# Substitutions in a nanobody designed against an orphan protein

The target was an orphan protein, with this sequence: MRAWLAASLLLLLSGQVTAHQLKAAMTTVLINERTGNLELMHRFYLHDTEHAVETLIGGHADLFKHAKDRAEFAKYVNRKVALQLADKTPLKLSLVGQEVDGKFFWVYQETQIPADFSALRMQHGALRDVWADQVNMVNFEGKGKVKTLHFDGEDNWLTVHFDK

The starting nanobody, numbered sequentially along its chain, was: EVQLVESGGGLVQTGDSLRLSCAASGSTLTPSLTAWFRQAPGKQRELVARVFLGGLTNYADFAKVRFTISRDTAKQTVYLQMSSLRPEDTAVYYCAVRVNSKTYWGQGTQVTVSS

A model of the two together, with the target as the first chain:
């Protein structure tokens, strides 16, 4: 009887650990100096996105079938992501579009690359108002070495510094 | 390593159509972004059209009506169908793909539209 209870408890704990590993998102910020565009590509788990639409925005969500639900999540992401110059001058991010691909939901934003910068300030709050343990990883590419920010806990504005 | 080979450029007259192809090799991964850019003499390289990982397309304003981007995932090829060509479409057209956080560019194919 004790061996069966312990085995059942271990299975439940393993399931919880696996579920917590899914509370992550990835963003690539491509600094494309050849075209003058700064592009943001956000990847969310589709399951997390559907929950967020149902919880924060209301209604029943089906992101695979309903373009309205996809658009609502993309608008939410657009409100939760911001970029600034080091002096806090905002960069206006334009929403390019959104799509489902497999188990992921993608949101795309872009802006013009600012002239002469060595740092950017970023805010990335998407899904962090839904899950306290959500981690948003952001990779900055195309301006020297790849730089990474991790948004978790109470993080609000973080700064990335580029070598040149 | 990913290699891109563009084809289908050439000399055409105003009003003609062309279909550009970009064949990718060296990776089995679906690109997160595939795009066509163009560069006219004395101008900066500009986006023409792009297709994202899941098939979402996006076009520059000048291309929205006259150009169509499409992807054949089985052949690892992306196409640009250009219709109603004008002299201002004269440019070198470049294919670009993004795989594993790296962007690869083709060599370019010349499109020349005469009046």
């Amino acid at each position: 009887m004790r061996a069966w209870l312990a085995a059942s408890l271990l299975l439940l704990l393993s399931g919880q650990v696996t579920a917590h590993q899914l509370k992550a998102a990835m963003t690539t910020v491509l600094i494309n100096e050849r075209t003058g565009n700064l592009e943001l590509m956000h990847r969310f788990y589709l399951h997390d996105t559907e929950h967020a639409v149902e919880t924060l925005i209301g209604g029943h969500a089906d992101l695979f079938k309903h373009a309205k639900d996809r658009a609502e999540f993309a608008k939410y992401v657009n409100r939760k992501v911001a970029l600034q110059l080091a002096d806090k001058t905002p960069l206006k991010l334009s929403l390019v579009g959104q799509e489902v691909d497999g188990k992921f939901f993608w949101v795309y934003q872009e802006t013009q690359i600012p002239a002469d910068f060595s740092a950017l300030r970023m805010q990335h709050g998407a899904l962090r108002d839904v899950w306290a343990d959500q981690v948003n990883m952001v990779n900055f590419e195309g301006k020297g070495k790849v730089k990474t920010l991790h948004f978790d806990g109470e993080d609000n504005w973080l700064t990335v510094h580029f070598d040149k | 390593e990913v290699q891109l080979v563009e084809s289908g450029g050439g000399l055409v007259q105003t009003g003609d159509s062309l279909r550009l192809s970009c064949a990718a090799s060296g990776s089995t991964l679906t690109p997160s972004l595939t795009a066509w850019f163009r560069q006219a003499p004395g101008k900066q390289r500009e986006l023409v059209a792009r297709v994202f990982l899941g098939g979402l397309t996006n076009y520059a304003d000048f291309a929205k009506v006259r150009f169509t981007i499409s992807r054949d995932t089985a052949k690892q090829t992306v196409y640009l169908q250009m219709s109603s060509l004008r002299p201002e479409d004269t440019a070198v057209y470049y294919c670009a793909v993004r795989v594993n956080s790296k962007t690869y560019w083709g060599q370019g194919t010349q499109v020349t539209v005469s009046s």

All structures and binding changes described here were predicted by a computational model rather than measured.

## G55K

In this binder, G55K in CDR2 was predicted to reduce binding. Neither the starting design nor the mutant could be placed reliably on the target, so no contacts were available to explain the difference. The starting design remained the parent sequence, the best design so far and the basis for the next mutant.

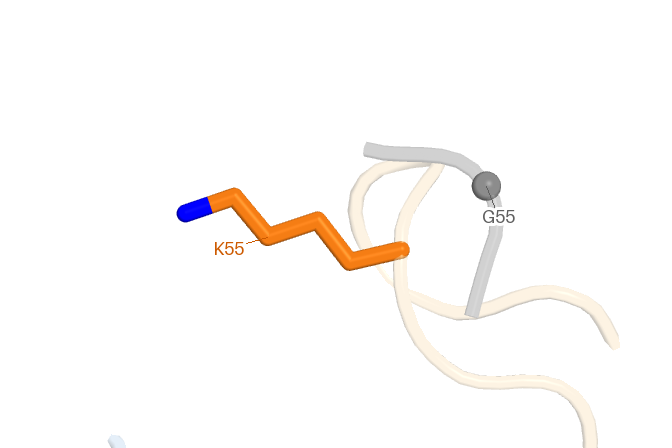
G55K with the old binder laid onto the new pose and no target residue near enough to draw; close-ups show old side chains in gray, new ones in orange and target residues in blue. In every panel, a dashed line is a polar contact in that particular model; some don't hold up in repeat predictions, and the text doesn't count them.

## R98Y

R98Y in CDR3 was predicted to stabilize the complex with the target. With arginine here, the binder had no well-defined binding mode. Tyrosine packed against target T28, L30 and M41 and formed a hydrogen bond to E141, all on β-strands. A flat ring with a polar tip probably suited this largely nonpolar patch and its acidic neighbor better than a flexible, charged chain did. R98Y was carried forward.

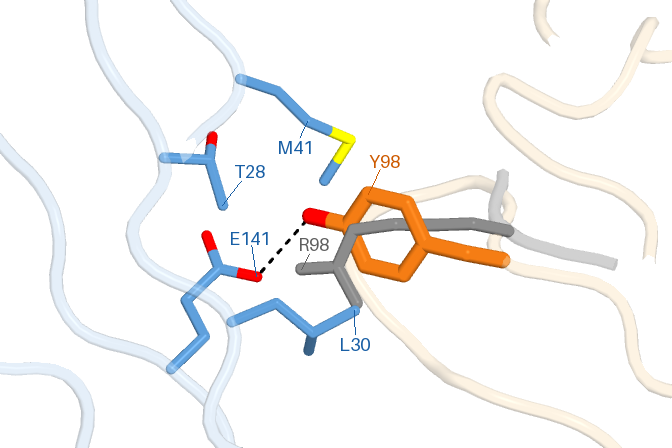
R98Y with target residues T28, L30, M41 and E141.

## F52L

The F52L mutant, altered in CDR2, was expected to bind the target far worse. Phenylalanine had rested against target V96 and Y108, whereas the leucine mutant had no dependable pose. Both side chains are hydrophobic, so the loss suggested that this site needed the size and flat shape of a ring. F52 was retained.

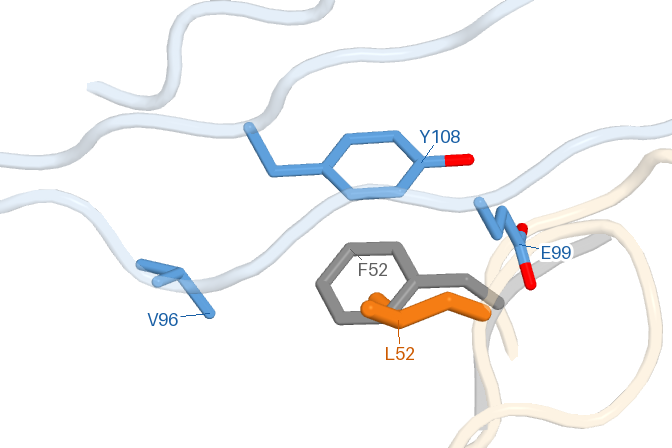
F52L laid onto the earlier design's pose, with target residues V96, E99 and Y108.

## Y98L

The predicted effect of Y98L on binding was strongly negative. The parent's tyrosine had covered target T28, L30 and M41 and bonded to E141, but with leucine the model could not settle on a complex. Leucine is shorter and lacks a hydroxyl, so it probably offered less packing as well as no partner for the glutamate. Y98 was kept.

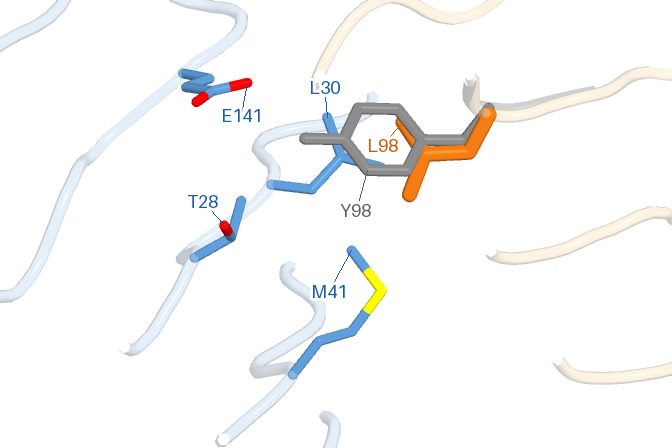
Y98L laid onto the earlier design's pose, with target residues T28, L30, M41 and E141.

## S101D

In this binder, S101D in CDR3 sharply reduced predicted binding. Serine had only grazed target E141, yet the aspartate mutant lost its defined pose. So light a contact was unlikely to account for the change alone, and repulsion between the new carboxylate and E141 was a plausible cause. The parent sequence stayed as it was.

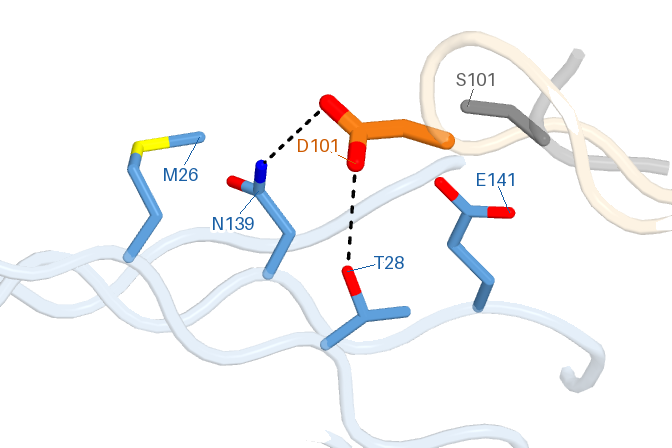
S101D with target residues M26, T28, N139 and E141.

## Y98G

Y98G greatly destabilized the modelled complex. Glycine removed the side chain that had met target T28, L30, M41 and E141, and no reliable binding mode remained. It may also have made CDR3 more flexible, although the similar result with leucine pointed to the missing tyrosine contacts as the simpler explanation. The substitution was discarded.

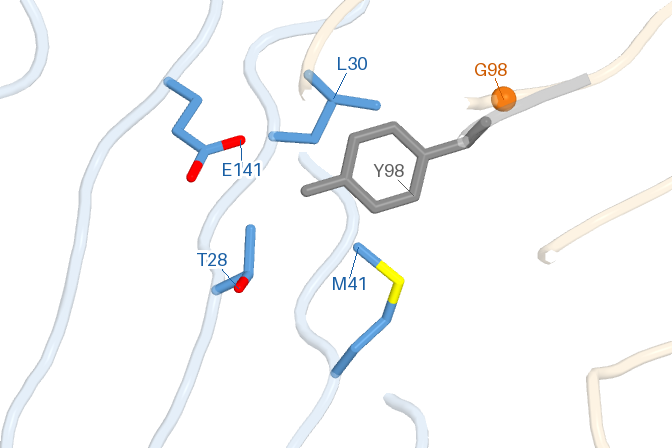
Y98G with target residues T28, L30, M41 and E141.

## S32K

The S32K mutant, changed in CDR1, was predicted to bind the target better. Serine had made no persistent contact, while lysine formed a hydrogen bond to target T28, which also lay against the binder's Y98. The longer side chain probably bridged a gap that serine could not span. No salt bridge was seen, so reach was a better-supported explanation than charge. S32K joined R98Y in the parent sequence.

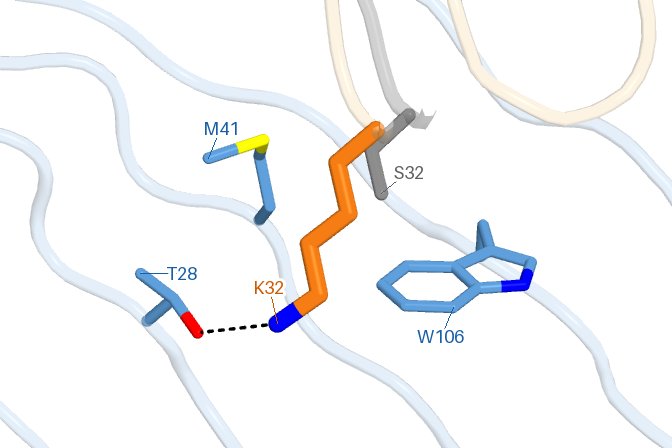
S32K with target residues T28, M41 and W106.

## L56H

The computed effect of L56H in CDR2 on binding was severely negative. Leucine had packed against target G97, E99 and Y108 while its backbone formed a hydrogen bond to E99. With histidine, the binder's placement became uncertain. The more polar, rigid ring may have fitted poorly over the strand at G97 and disturbed the backbone bond as well. L56 was retained.

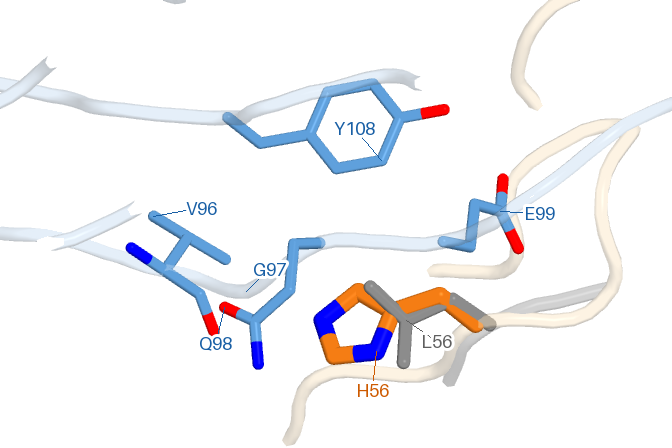
L56H laid onto the earlier design's pose, with target residues V96, G97, Q98, E99 and Y108.

## N58Y

In this binder, N58Y in CDR2 was predicted to weaken binding greatly. Asparagine had lain against target V96, and the tyrosine mutant yielded no trustworthy pose. Although a ring can pack well on valine, the binder's F52 already touched V96, and there may have been too little room for another bulky group. The mutant was set aside.

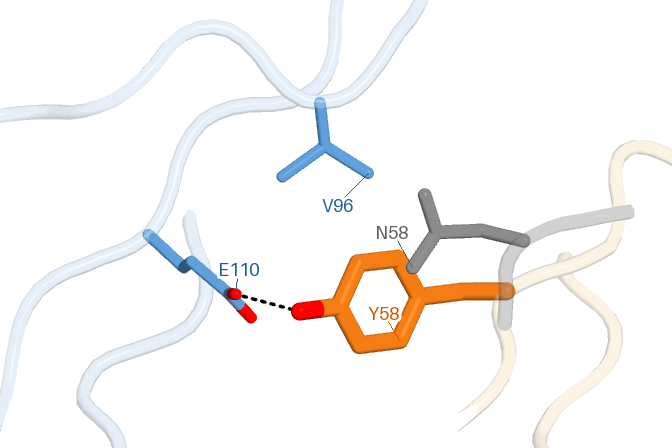
N58Y with target residues V96 and E110.

## F52Y

F52Y was predicted to stabilize the complex substantially. Tyrosine preserved phenylalanine's packing on target V96 and Y108, and added both a contact with M41 and a hydrogen bond to E39. The two residues differ only by a hydroxyl, so the gain probably came from supplying a donor to the glutamate while keeping the ring on its hydrophobic surface. F52Y was carried forward alongside S32K and R98Y.

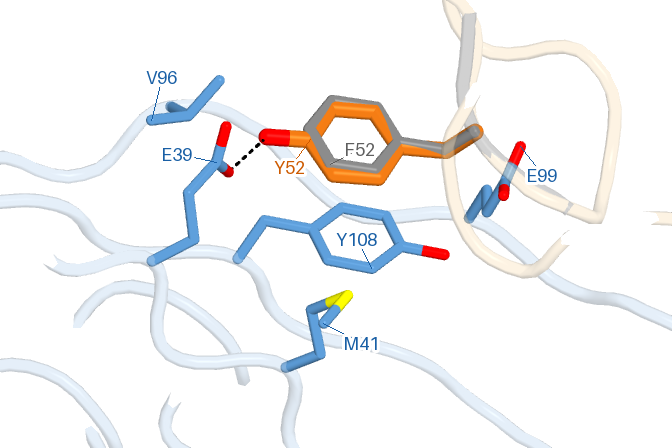
F52Y with target residues E39, M41, V96, E99 and Y108.

## Y52D

The Y52D mutant was expected to bind far worse than the new parent sequence. Tyrosine had bonded to target E39 and packed on M41, V96 and Y108, whereas aspartate left the binder without a clear pose. The substitution removed the ring and introduced a negative charge near an acidic part of the target, and either change could have been responsible. Y52 was kept.

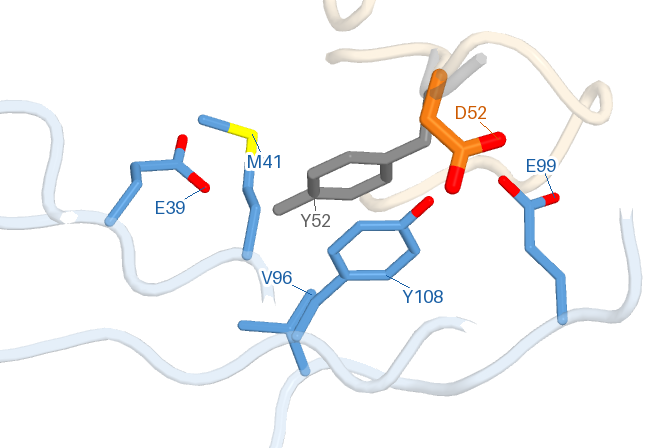
Y52D laid onto the earlier design's pose, with target residues E39, M41, V96, E99 and Y108.

## K102Q

The predicted effect of K102Q in CDR3 on binding was essentially neutral. Neither lysine nor glutamine made lasting contact with the target, which probably explained why the positive charge was dispensable even though neighboring S101 was sensitive to substitution. With no clear gain, the parent sequence kept K102.

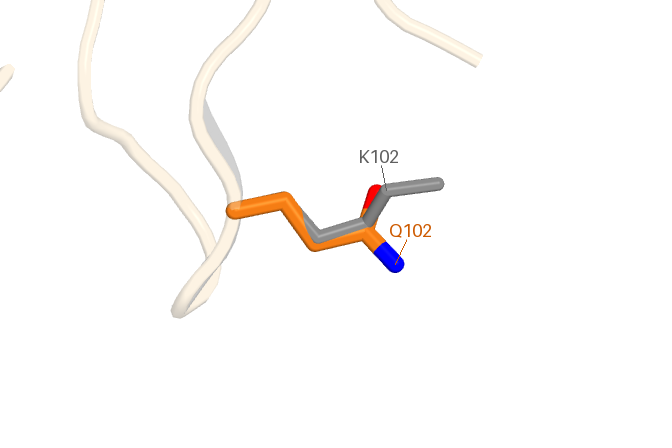
K102Q, with no target residue close enough to be drawn.

## Y52S

In this binder, Y52S caused a large drop in predicted binding. Tyrosine's contacts with target E39, M41, V96 and Y108 gave way to an uncertain pose. Serine has a hydroxyl too, but was probably too short to reach E39 or cover the hydrophobic residues. Together with the leucine and aspartate mutants, this suggested that the ring was the main requirement and that the hydroxyl helped when the ring held it in place. Y52 again remained.

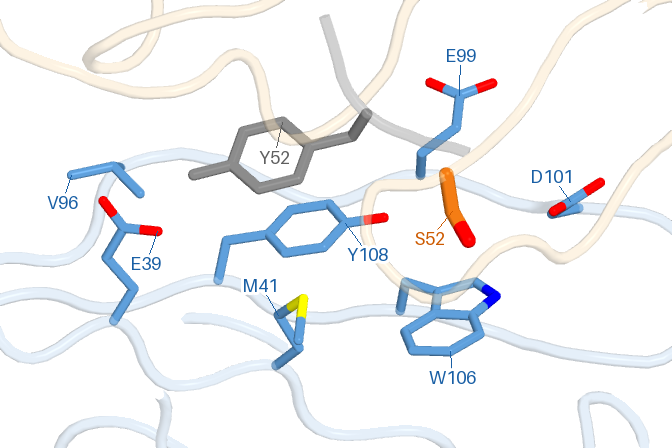
Y52S with target residues E39, M41, V96, E99, D101, W106 and Y108.

## G55D

G55D strongly destabilized the predicted complex. In the parent sequence, the glycine backbone formed a hydrogen bond to target E99, but the mutant could not be positioned with confidence. Repulsion from E99 may have contributed. However, lysine had also been unfavorable here in the starting design, which hinted that the side chain itself was a problem, whatever its charge. G55 was retained.

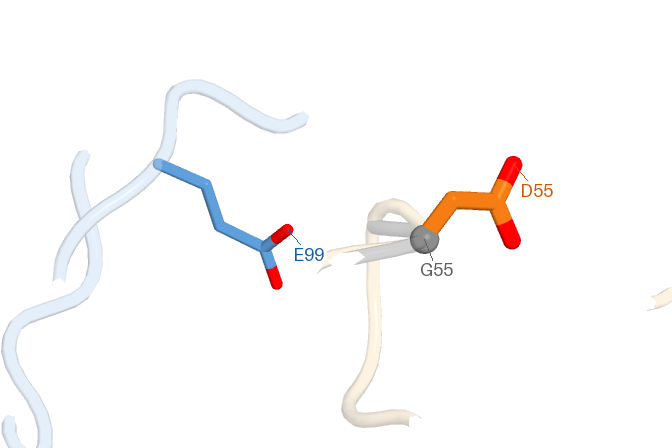
G55D with target residue E99.

## Y98M

The Y98M mutant was predicted to bind the target much worse. No dependable pose replaced the one in which tyrosine packed on target T28, L30 and M41 and bonded to E141. Methionine is long and hydrophobic, but has neither a rigid ring nor a hydrogen-bond donor in its side chain. Leucine and glycine also lacked both features, so their separate contributions could not be distinguished. Y98 was kept.

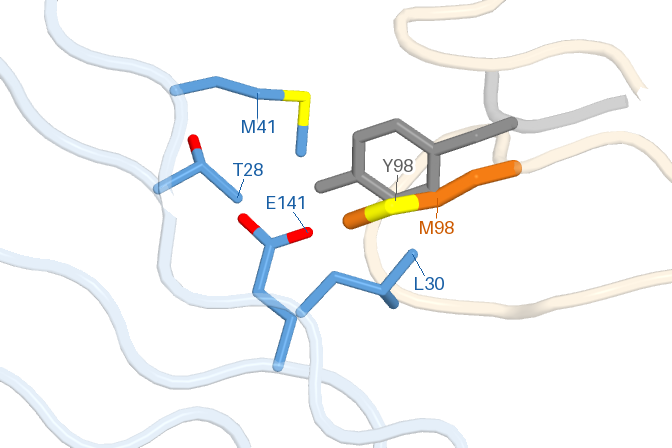
Y98M with target residues T28, L30, M41 and E141.

## G55S

The computed effect of G55S on binding was strongly negative. Glycine's backbone hydrogen bond to target E99 was reduced to a marginal contact with serine. Since even a small, neutral side chain was unfavorable, the loop probably needed a backbone conformation or a close approach that glycine best allows. This reading also fitted the lysine and aspartate mutants. The parent sequence was unchanged.

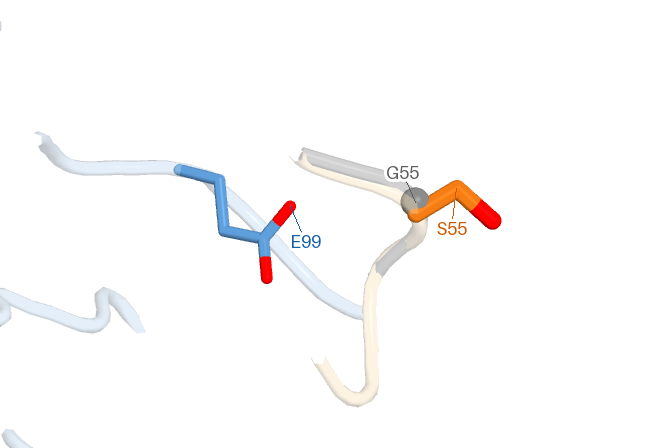
G55S with target residue E99.

## The final design

The best design overall was S32K/F52Y/R98Y. It was predicted to bind far better than the starting nanobody, with a confidently modelled interface.

Its sequence was: EVQLVESGGGLVQTGDSLRLSCAASGSTLTPKLTAWFRQAPGKQRELVARVYLGGLTNYADFAKVRFTISRDTAKQTVYLQMSSLRPEDTAVYYCAVYVNSKTYWGQGTQVTVSS

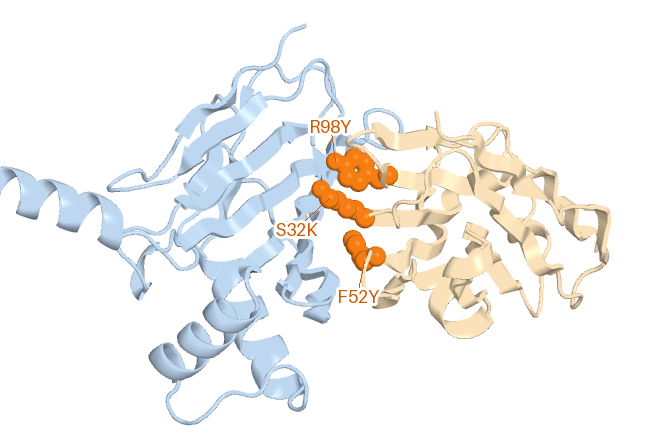
The final complex, with the target in pale blue, the binder in pale orange and the side chains that differ from the start as orange spheres.

## What the target wanted from a binder

The predictions favored tyrosines at binder positions 52 and 98, each laying its ring on the target's strands and bonding to a glutamate. Y52 covered M41, V96 and Y108 and reached E39, while Y98 covered T28, L30 and M41 and reached E141. A long donor at position 32, here lysine, added a bond to T28.

In CDR2, the predictions also favored glycine at 55 and leucine at 56, whose backbones bonded to target E99, and the compact N58 against V96. Serine was preferred to aspartate at 101, where it formed a hydrogen bond to target E141 in the final model. Position 102 accepted lysine or glutamine.

Other modelled contacts were never tested by substitution. Binder R50 formed salt bridges with target E39 and E110, and the G54 backbone bonded to E99. Binder L33 packed on target E39, L53 on D101 and W106, and the framework residues F37 and W105 on the loop residues T35 and R34, respectively. Binder R45 lay near target R34, a possible source of repulsion.

The changes to avoid, according to the predictions, were non-aromatic residues at 52 or 98, a side chain at 55, histidine at 56, a bulky ring at 58, and acidic residues placed near the target's glutamates.